# A helical minibinder against integration host factor subunit alpha

The binder covers a largely hydrophobic surface of bacterial integration host factor subunit alpha, formed by the target's N-terminal helices, the adjoining strands and a helix toward the C-terminus. Charged residues line the rim, among them those of an acidic tail. The binder, 65 residues long, lays two helices across this surface.

Target sequence: MTLTKDTLIEMIRDKVGFPVKEAKDILETVLEEIKQKLEEGREVKISGFGKWTVKEKRSRPGRNPHTGQRIEITARRVVTFHPSDKLRESVNRQERVTDTGTSGDDEFE

Starting binder sequence: DIREELIELKILYELGYLINMIIAEIFGKEDEEQRKRAEKNAKAFKKRAEILEKLIEKIDEEEEQ

This is the structural model for those sequences.
Amino acid sequence: MTLTKDTLIEMIRDKVGFPVKEAKDILETVLEEIKQKLEEGREVKISGFGKWTVKEKRSRPGRNPHTGQRIEITARRVVTFHPSDKLRESVNRQERVTDTGTSGDDEFE
Amino acid sequence: DIREELIELKILYELGYLINMIIAEIFGKEDEEQRKRAEKNAKAFKKRAEILEKLIEKIDEEEEQ
Repeated sequence: MTLTKDTLIEMIRDKVGFPVKEAKDILETVLEEIKQKLEEGREVKISGFGKWTVKEKRSRPGRNPHTGQRIEITARRVVTFHPSDKLRESVNRQERVTDTGTSGDDEFE
Repeated sequence: DIREELIELKILYELGYLINMIIAEIFGKEDEEQRKRAEKNAKAFKKRAEILEKLIEKIDEEEEQ
């Protein structure tokens, strides 16, 4: 996780021209806002990229897949990512350029 | 400029990675299935960002020559 933040901080610095410390502070502020919205059950949308939605699921009976024992699957919140059309097109184009084969499915859940 | 477009896309993939790791932290503590799904998505974003990084490095090397 830290390595990814450092990479993104460097790219922000290079593209926008901020000093490293200010780029880090901006990134951390944005990530904290995103975290807060998700914790509140709110949608996070990034134009041209996609959105994350939060859905509540009710408590229901289930089974431990390893032991087969009955368990209660408690009420929980589930986050789903919905890629934009632009992102889907960019992903398909990248796959063609990298010669990784054709995939018509979404690899993001 | 093609280099700039690749940089912008890489930024979005890096952000997608970070957001999915946040999701794993917030929701994955008590929901292992959701943790695994978020981590899978994060790995996909990271892989795509690494591919773009290599493309950008190739462009930079050619411009220096």

Structures and outcomes alike are computed, with each effect inferred by comparing modelled interfaces and none measured. Every mutant is built on and compared with the working design, the best obtained up to that point. All replacements are in the binder.

## Helix 2 and the target's C-terminal helix

R48Y replaces a helix 2 arginine that rests on target V91, makes a backbone hydrogen bond with Q94 and forms a salt bridge with E95. The mutant underperforms the starting design in silico by a wide margin. No reliable binding mode is predicted, so the contacts cannot explain the result, although the salt bridge may matter in this setting.

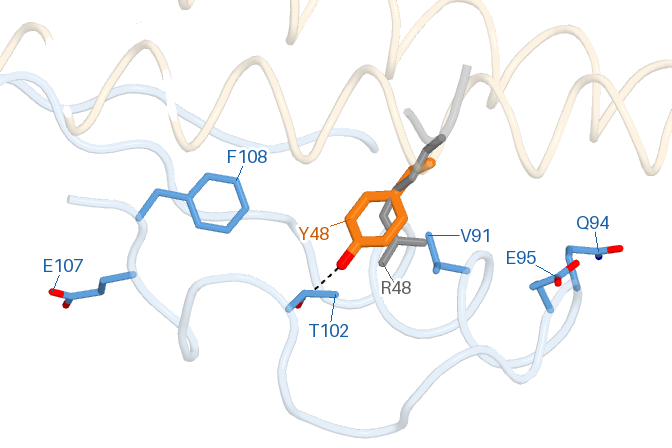
R48Y near target V91, Q94, E95 and F108, with the old side chain in gray, the new one in orange and target residues in blue. The close-ups each come from a single predicted structure, whose polar contacts are dashed; some don't hold up in repeat predictions, and the text doesn't count them.

L18V/I22R/R48Y combines the same replacement with two in helix 1, where L18 contacts target T4, K5 and L31, and I22 lies against target L31 and K35. This mutant also falls far short in silico, with no dependable placement. Since R48Y alone has a similar effect, little can be learned about the other two.

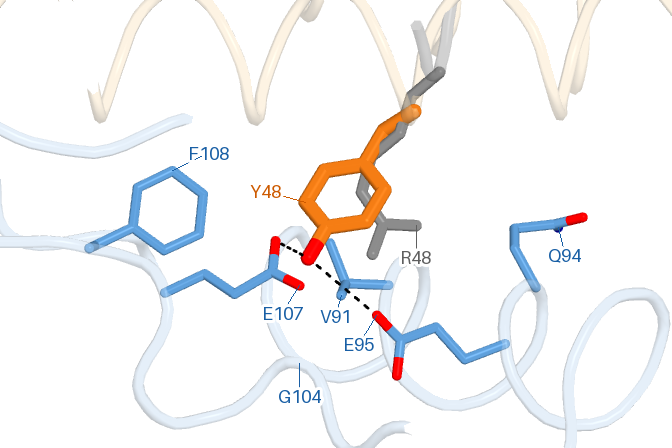
R48Y with target V91, Q94, E95, E107 and F108.

## Helix 1 and its neighbours on the target

In E5K/Y13F/E14L, the original E5 has no persistent partner, Y13 touches target F49 and L87 and hydrogen-bonds to Q94, and E14 sits on target T4 and T7. The combination underperforms heavily in silico, and its position on the target is uncertain. Phenylalanine lacks the hydroxyl of tyrosine and the glutamate replacements shift the binder's charge, but these effects cannot be separated.

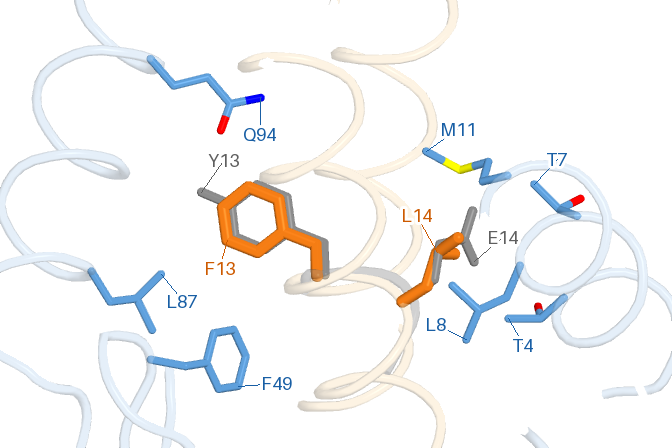
Y13F and E14L, laid onto the earlier design's pose, with target T4, T7, F49, L87 and Q94.

E14L/M21L/I22R alters E14 over target T4 and T7, M21 beside target M1, and I22 over target L31 and K35. A large deficit follows in silico, again without a credible complex. An arginine close to target K35 could be repelled, though this mutant does not isolate it.

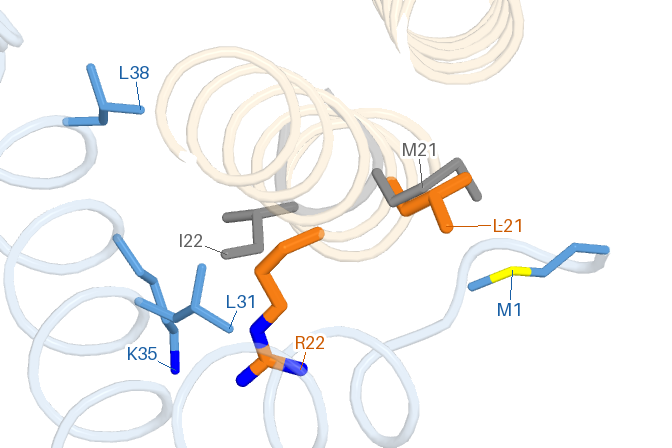
I22R and M21L with target M1, L31, K35 and L38.

K10D/I22M/Q34L changes K10, which leans on target M11, along with I22 and the helix 2 residue Q34. That glutamine touches target V78 and hydrogen-bonds to the backbone of R77 and V79. The mutant strongly underperforms in silico and has no well-defined pose. A leucine side chain cannot hydrogen-bond to a strand, which is one possible cause. The starting sequence remains the working design.

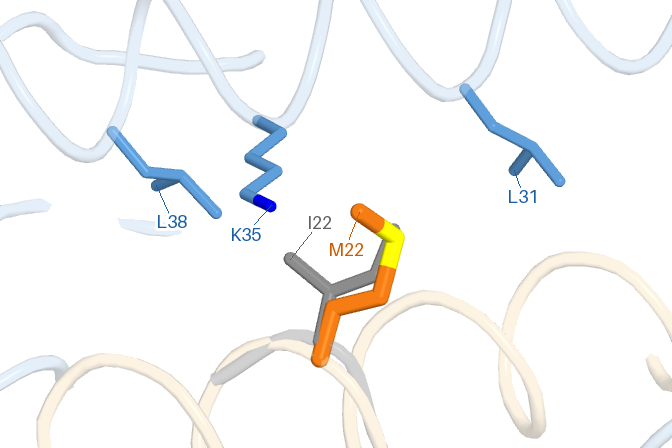
I22M, laid onto the earlier design's pose, with target L31, K35 and L38.

## The target's strands

N20E/R37M replaces a helix 1 asparagine that only grazes target W52, and a helix 2 arginine that hydrogen-bonds to the target V79 backbone and contacts E109. The pair outperforms the starting sequence in silico and becomes the working design.

E20 now lies against target W52 and hydrogen-bonds to it, while M37 keeps the E109 contact without the backbone bond. Binder R48 gains a salt bridge with target D106. Several rim interactions lapse, including the bridge from binder E25 to target K35 and the bond from binder Q34 to target R77. A longer side chain that can accept a hydrogen bond from the indole plausibly suits position 20, but the credit belongs to the pair.

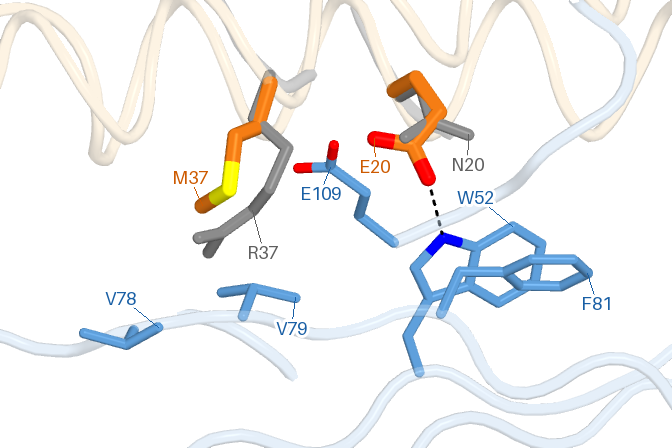
R37M and N20E with target W52, V79, F81 and E109.

E14D/E20F/F27W shortens E14, which now touches target T4, T7 and L8, removes the E20 hydrogen bond to target W52, and enlarges F27, which sits among target L38, R77 and V79. In silico the mutant is far behind the working design, and no trustworthy pose emerges. Crowding by the larger rings and loss of the hydrogen bond are both possible explanations.

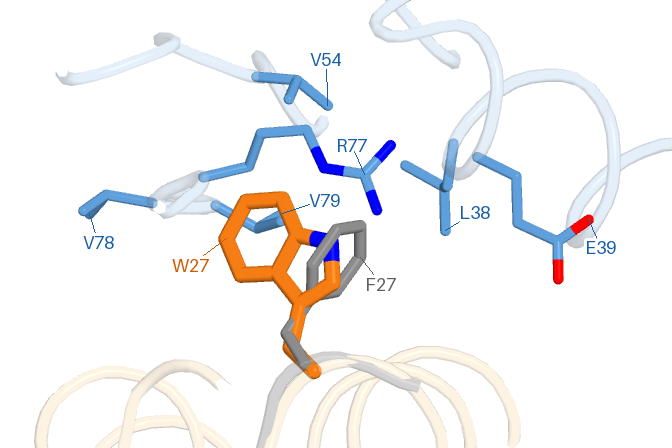
F27W, laid onto the earlier design's pose, with target L38, R77, V78 and V79.

## The target's N-terminal region

E14L by itself exchanges the glutamate over target T4, T7 and L8 for leucine. It outperforms the working design in silico and is carried forward.

The leucine touches the same residues, so the gain probably comes from chemistry: threonine methyl groups and a leucine side chain suit a hydrocarbon better than a partly buried carboxylate. Binder L15 also reaches target L8, and binder E8 settles against target K15, while contacts from binder Q34 to target V78 and from binder R48 to target D106 disappear. The earlier mutants containing E14L may have suffered from their other replacements or their different background.

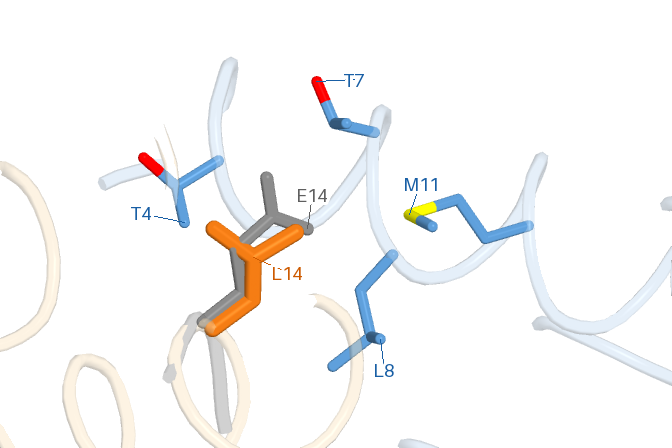
E14L with target T4, T7, L8 and M11.

E8F/Y13M/L14Q changes E8, which forms a salt bridge with target K15, Y13, which covers target F49 and L87, and the newly installed L14. The result underperforms in silico and is set aside.

F8 finds no steady partner, M13 retains target L87 but not F49, and Q14 contacts target L3 and L8 instead of the threonines. Binder E4 also loses its bridge to target K15, and binder L15 leaves target I46. Weaker charge pairing and poorer hydrophobic coverage may both contribute.

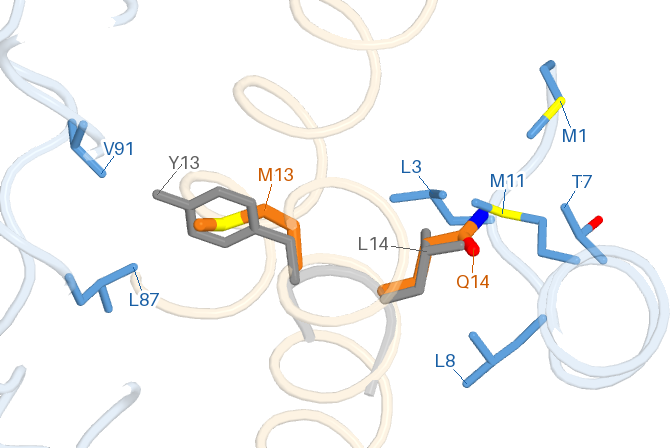
L14Q and Y13M with target L3, T7, L8 and L87.

L18Q/E20L makes a polar residue of L18, which rests on target K5 and L31, and a nonpolar one of E20, the hydrogen-bond partner of target W52. This mutant underperforms markedly in silico and cannot be placed with confidence. Each replacement appears to oppose the character of its site, although either could account for the loss.

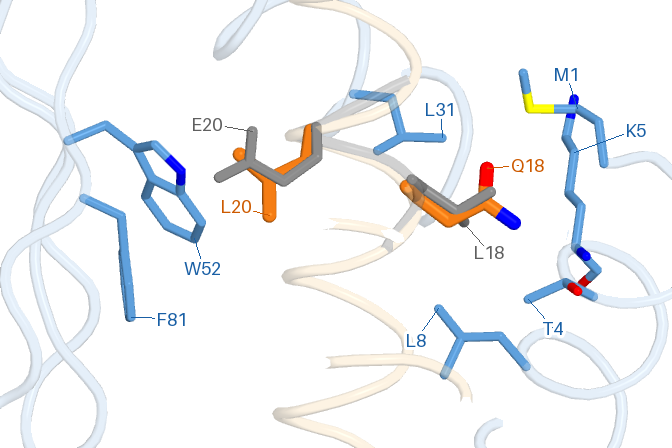
L18Q and E20L, laid onto the earlier design's pose, with target K5, L31 and W52.

## The surface around target Q94

R48Y/L52T/E53Q alters the far end of helix 2. Here R48 touches target V91, hydrogen-bonds to Q94 and pairs with E95, while L52 rests on target Q94 and E53 has no lasting contact. In silico the mutant outperforms the working design, which it replaces.

Y48 spreads across target V91, Q94, E95, E107 and F108 and hydrogen-bonds to E95. T52 hydrogen-bonds to target Q94, as does binder Y13, and Q53 stays free. The ring seems to link the target's helix with its tail. Since R48Y alone was strongly disfavored in the starting design, its value evidently depends on context. The smaller residue at 52, the charge removed at 53 or the previously retained replacements could make the difference.

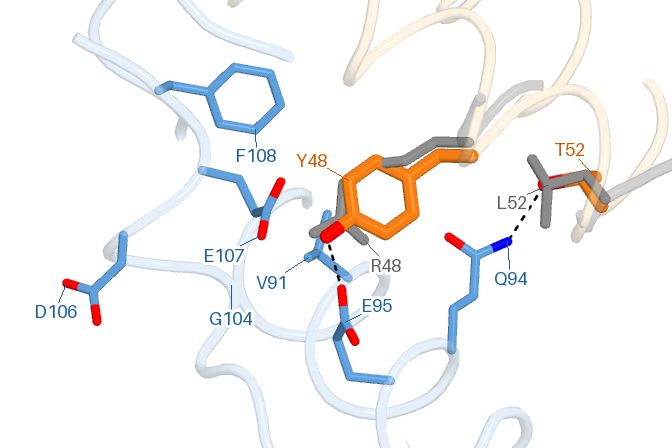
R48Y and L52T with target V91, Q94, E95, E107 and F108.

L9N/I19K/Y48H changes L9, only loosely associated with target L87, S90 and Q94, together with I19, which lies against target I34 and W52, and the broadly engaged Y48. It underperforms severely in silico, leaving no convincing pose. Burying a lysine at 19 is likely to be costly, and histidine offers less surface than tyrosine, but neither is tested alone.

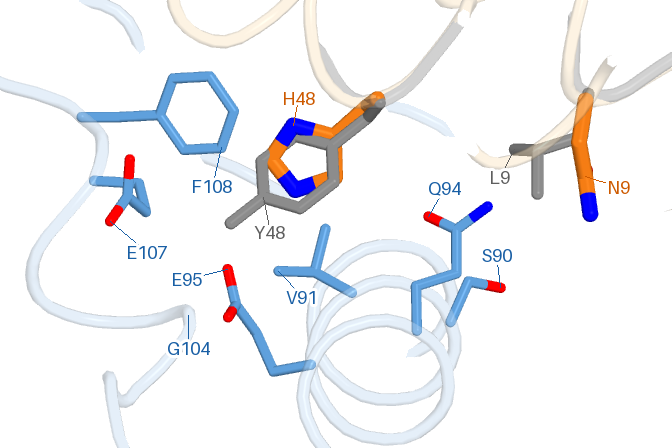
Y48H and L9N, laid onto the earlier design's pose, with target S90, V91, Q94, E95 and F108.

## The hydrophobic center and its margins

K10A/L15H/F45L replaces K10 on target M11, L15 on target I46, and F45 within the aromatic group of target F49, W52, F81 and F108. The in silico outcome is much poorer than for the working design, and the binding mode is unresolved. A polar ring at 15 and a smaller side chain at 45 could each disrupt the nonpolar center.

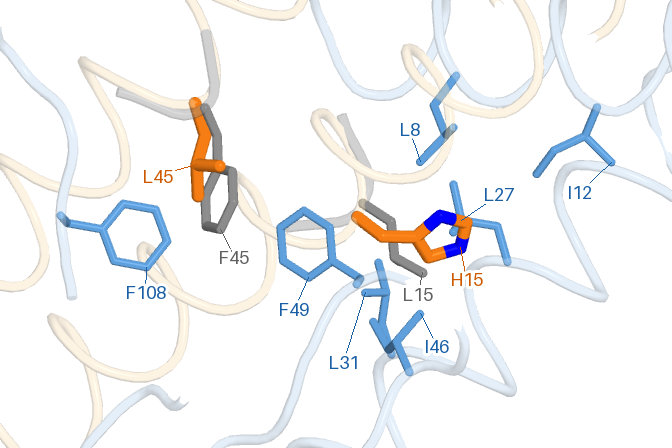
F45L and L15H with target L8, L31, I46, F49 and F108.

I22V trims a carbon from the side chain spanning target L31 and K35. It performs on a par with the working design in silico and is not retained. Valine keeps K35 but no longer reaches L31, suggesting that the latter contact is dispensable here.

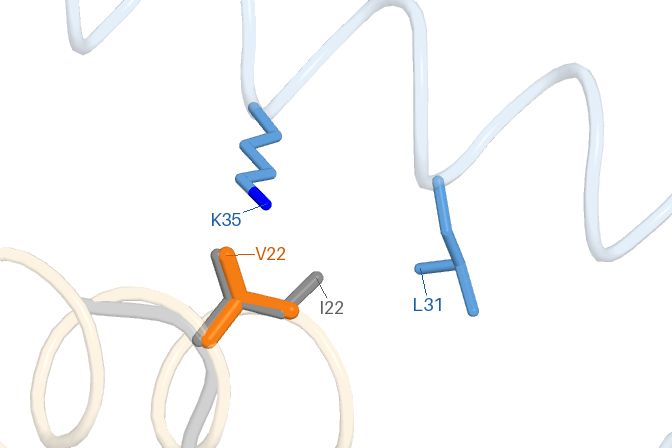
I22V with target L31 and K35.

I22R/L55K puts basic residues in place of that isoleucine and of L55, which scarcely reaches target Q94 and V97. The pair underperforms in silico, so the working design stands. K55 contacts target V97, whereas R22 brings its positive charge close to target K35. Repulsion is the likely cause and agrees with the other I22R mutants, although arginine is never examined by itself.

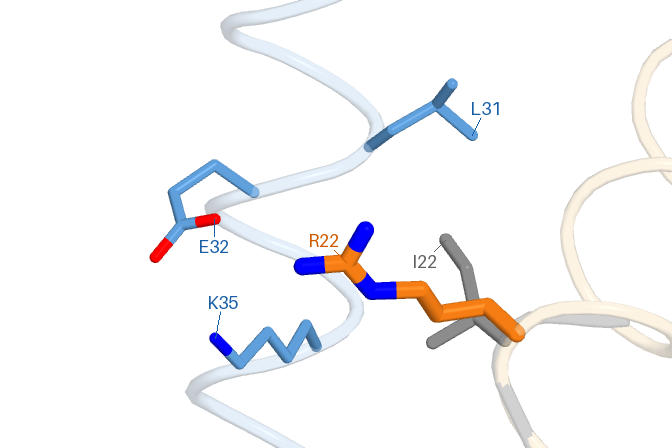
I22R with target L31, E32 and K35.

K10M substitutes methionine for the lysine lying against target M11. The mutant is level with the working design in silico and is not adopted. The M11 contact persists, and a salt bridge appears between binder K47 and target E107. Position 10 appears to contribute through its aliphatic length more than its charge.

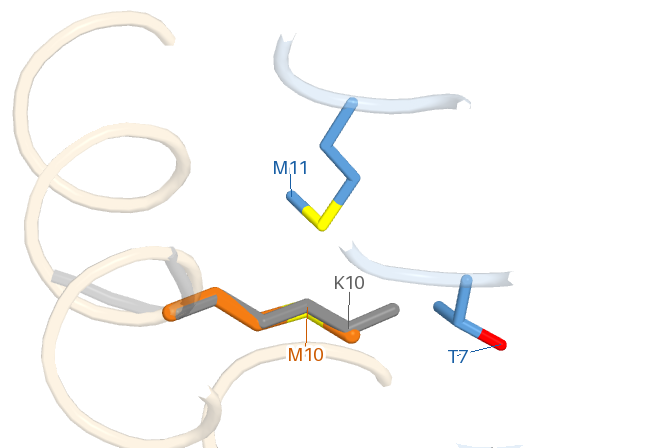
K10M with target T7 and M11.

## The assembled interface

The best design carries E14L/N20E/R37M/R48Y/L52T/E53Q. It outperforms the starting design in silico by a large margin, and its interface is predicted with confidence.

Final binder sequence: DIREELIELKILYLLGYLIEMIIAEIFGKEDEEQRKMAEKNAKAFKKYAEITQKLIEKIDEEEEQ

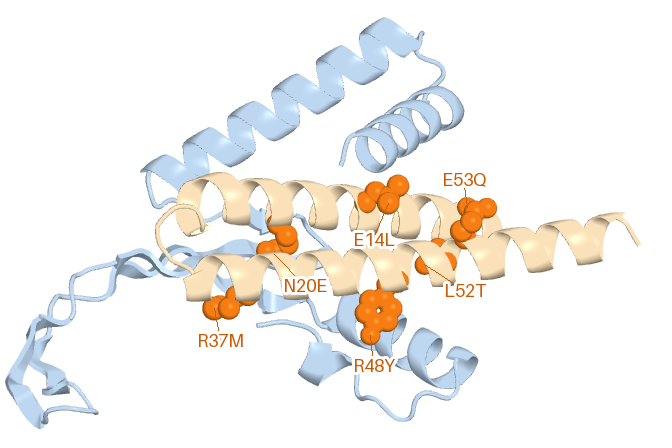
The final complex, with the target in pale blue, the binder in pale orange and side chains that differ from the start as orange spheres.

The predictions favor a continuous nonpolar face on the binder. Aliphatic I11, L12, L15, L18, I19 and I23 cover the target's N-terminal helices and strands, F27 meets target L38 and V79, and F45 joins the target's aromatic cluster. Most of these assignments rest on modelled contacts and combined replacements. The clearest single preference is for leucine over glutamate at binder position 14, opposite target T4, T7 and L8.

Around this center, the predictions favor matched polar groups: binder E20 at target W52, binder Q34 at the target V79 backbone, and binder Y13 and T52 at target Q94. Acidic binder residues face target K15 and R76, and binder lysines face target E95 and E109. Tyrosine at binder position 48 is favored only in the later background, alongside T52 and Q53.

Binder position 22 accepts isoleucine or valine, and position 10 lysine or methionine. The predictions argue against positive charge beside target K35 and, less directly, against polar or charged side chains at binder positions 15, 18 and 19 or nonpolar ones at position 20.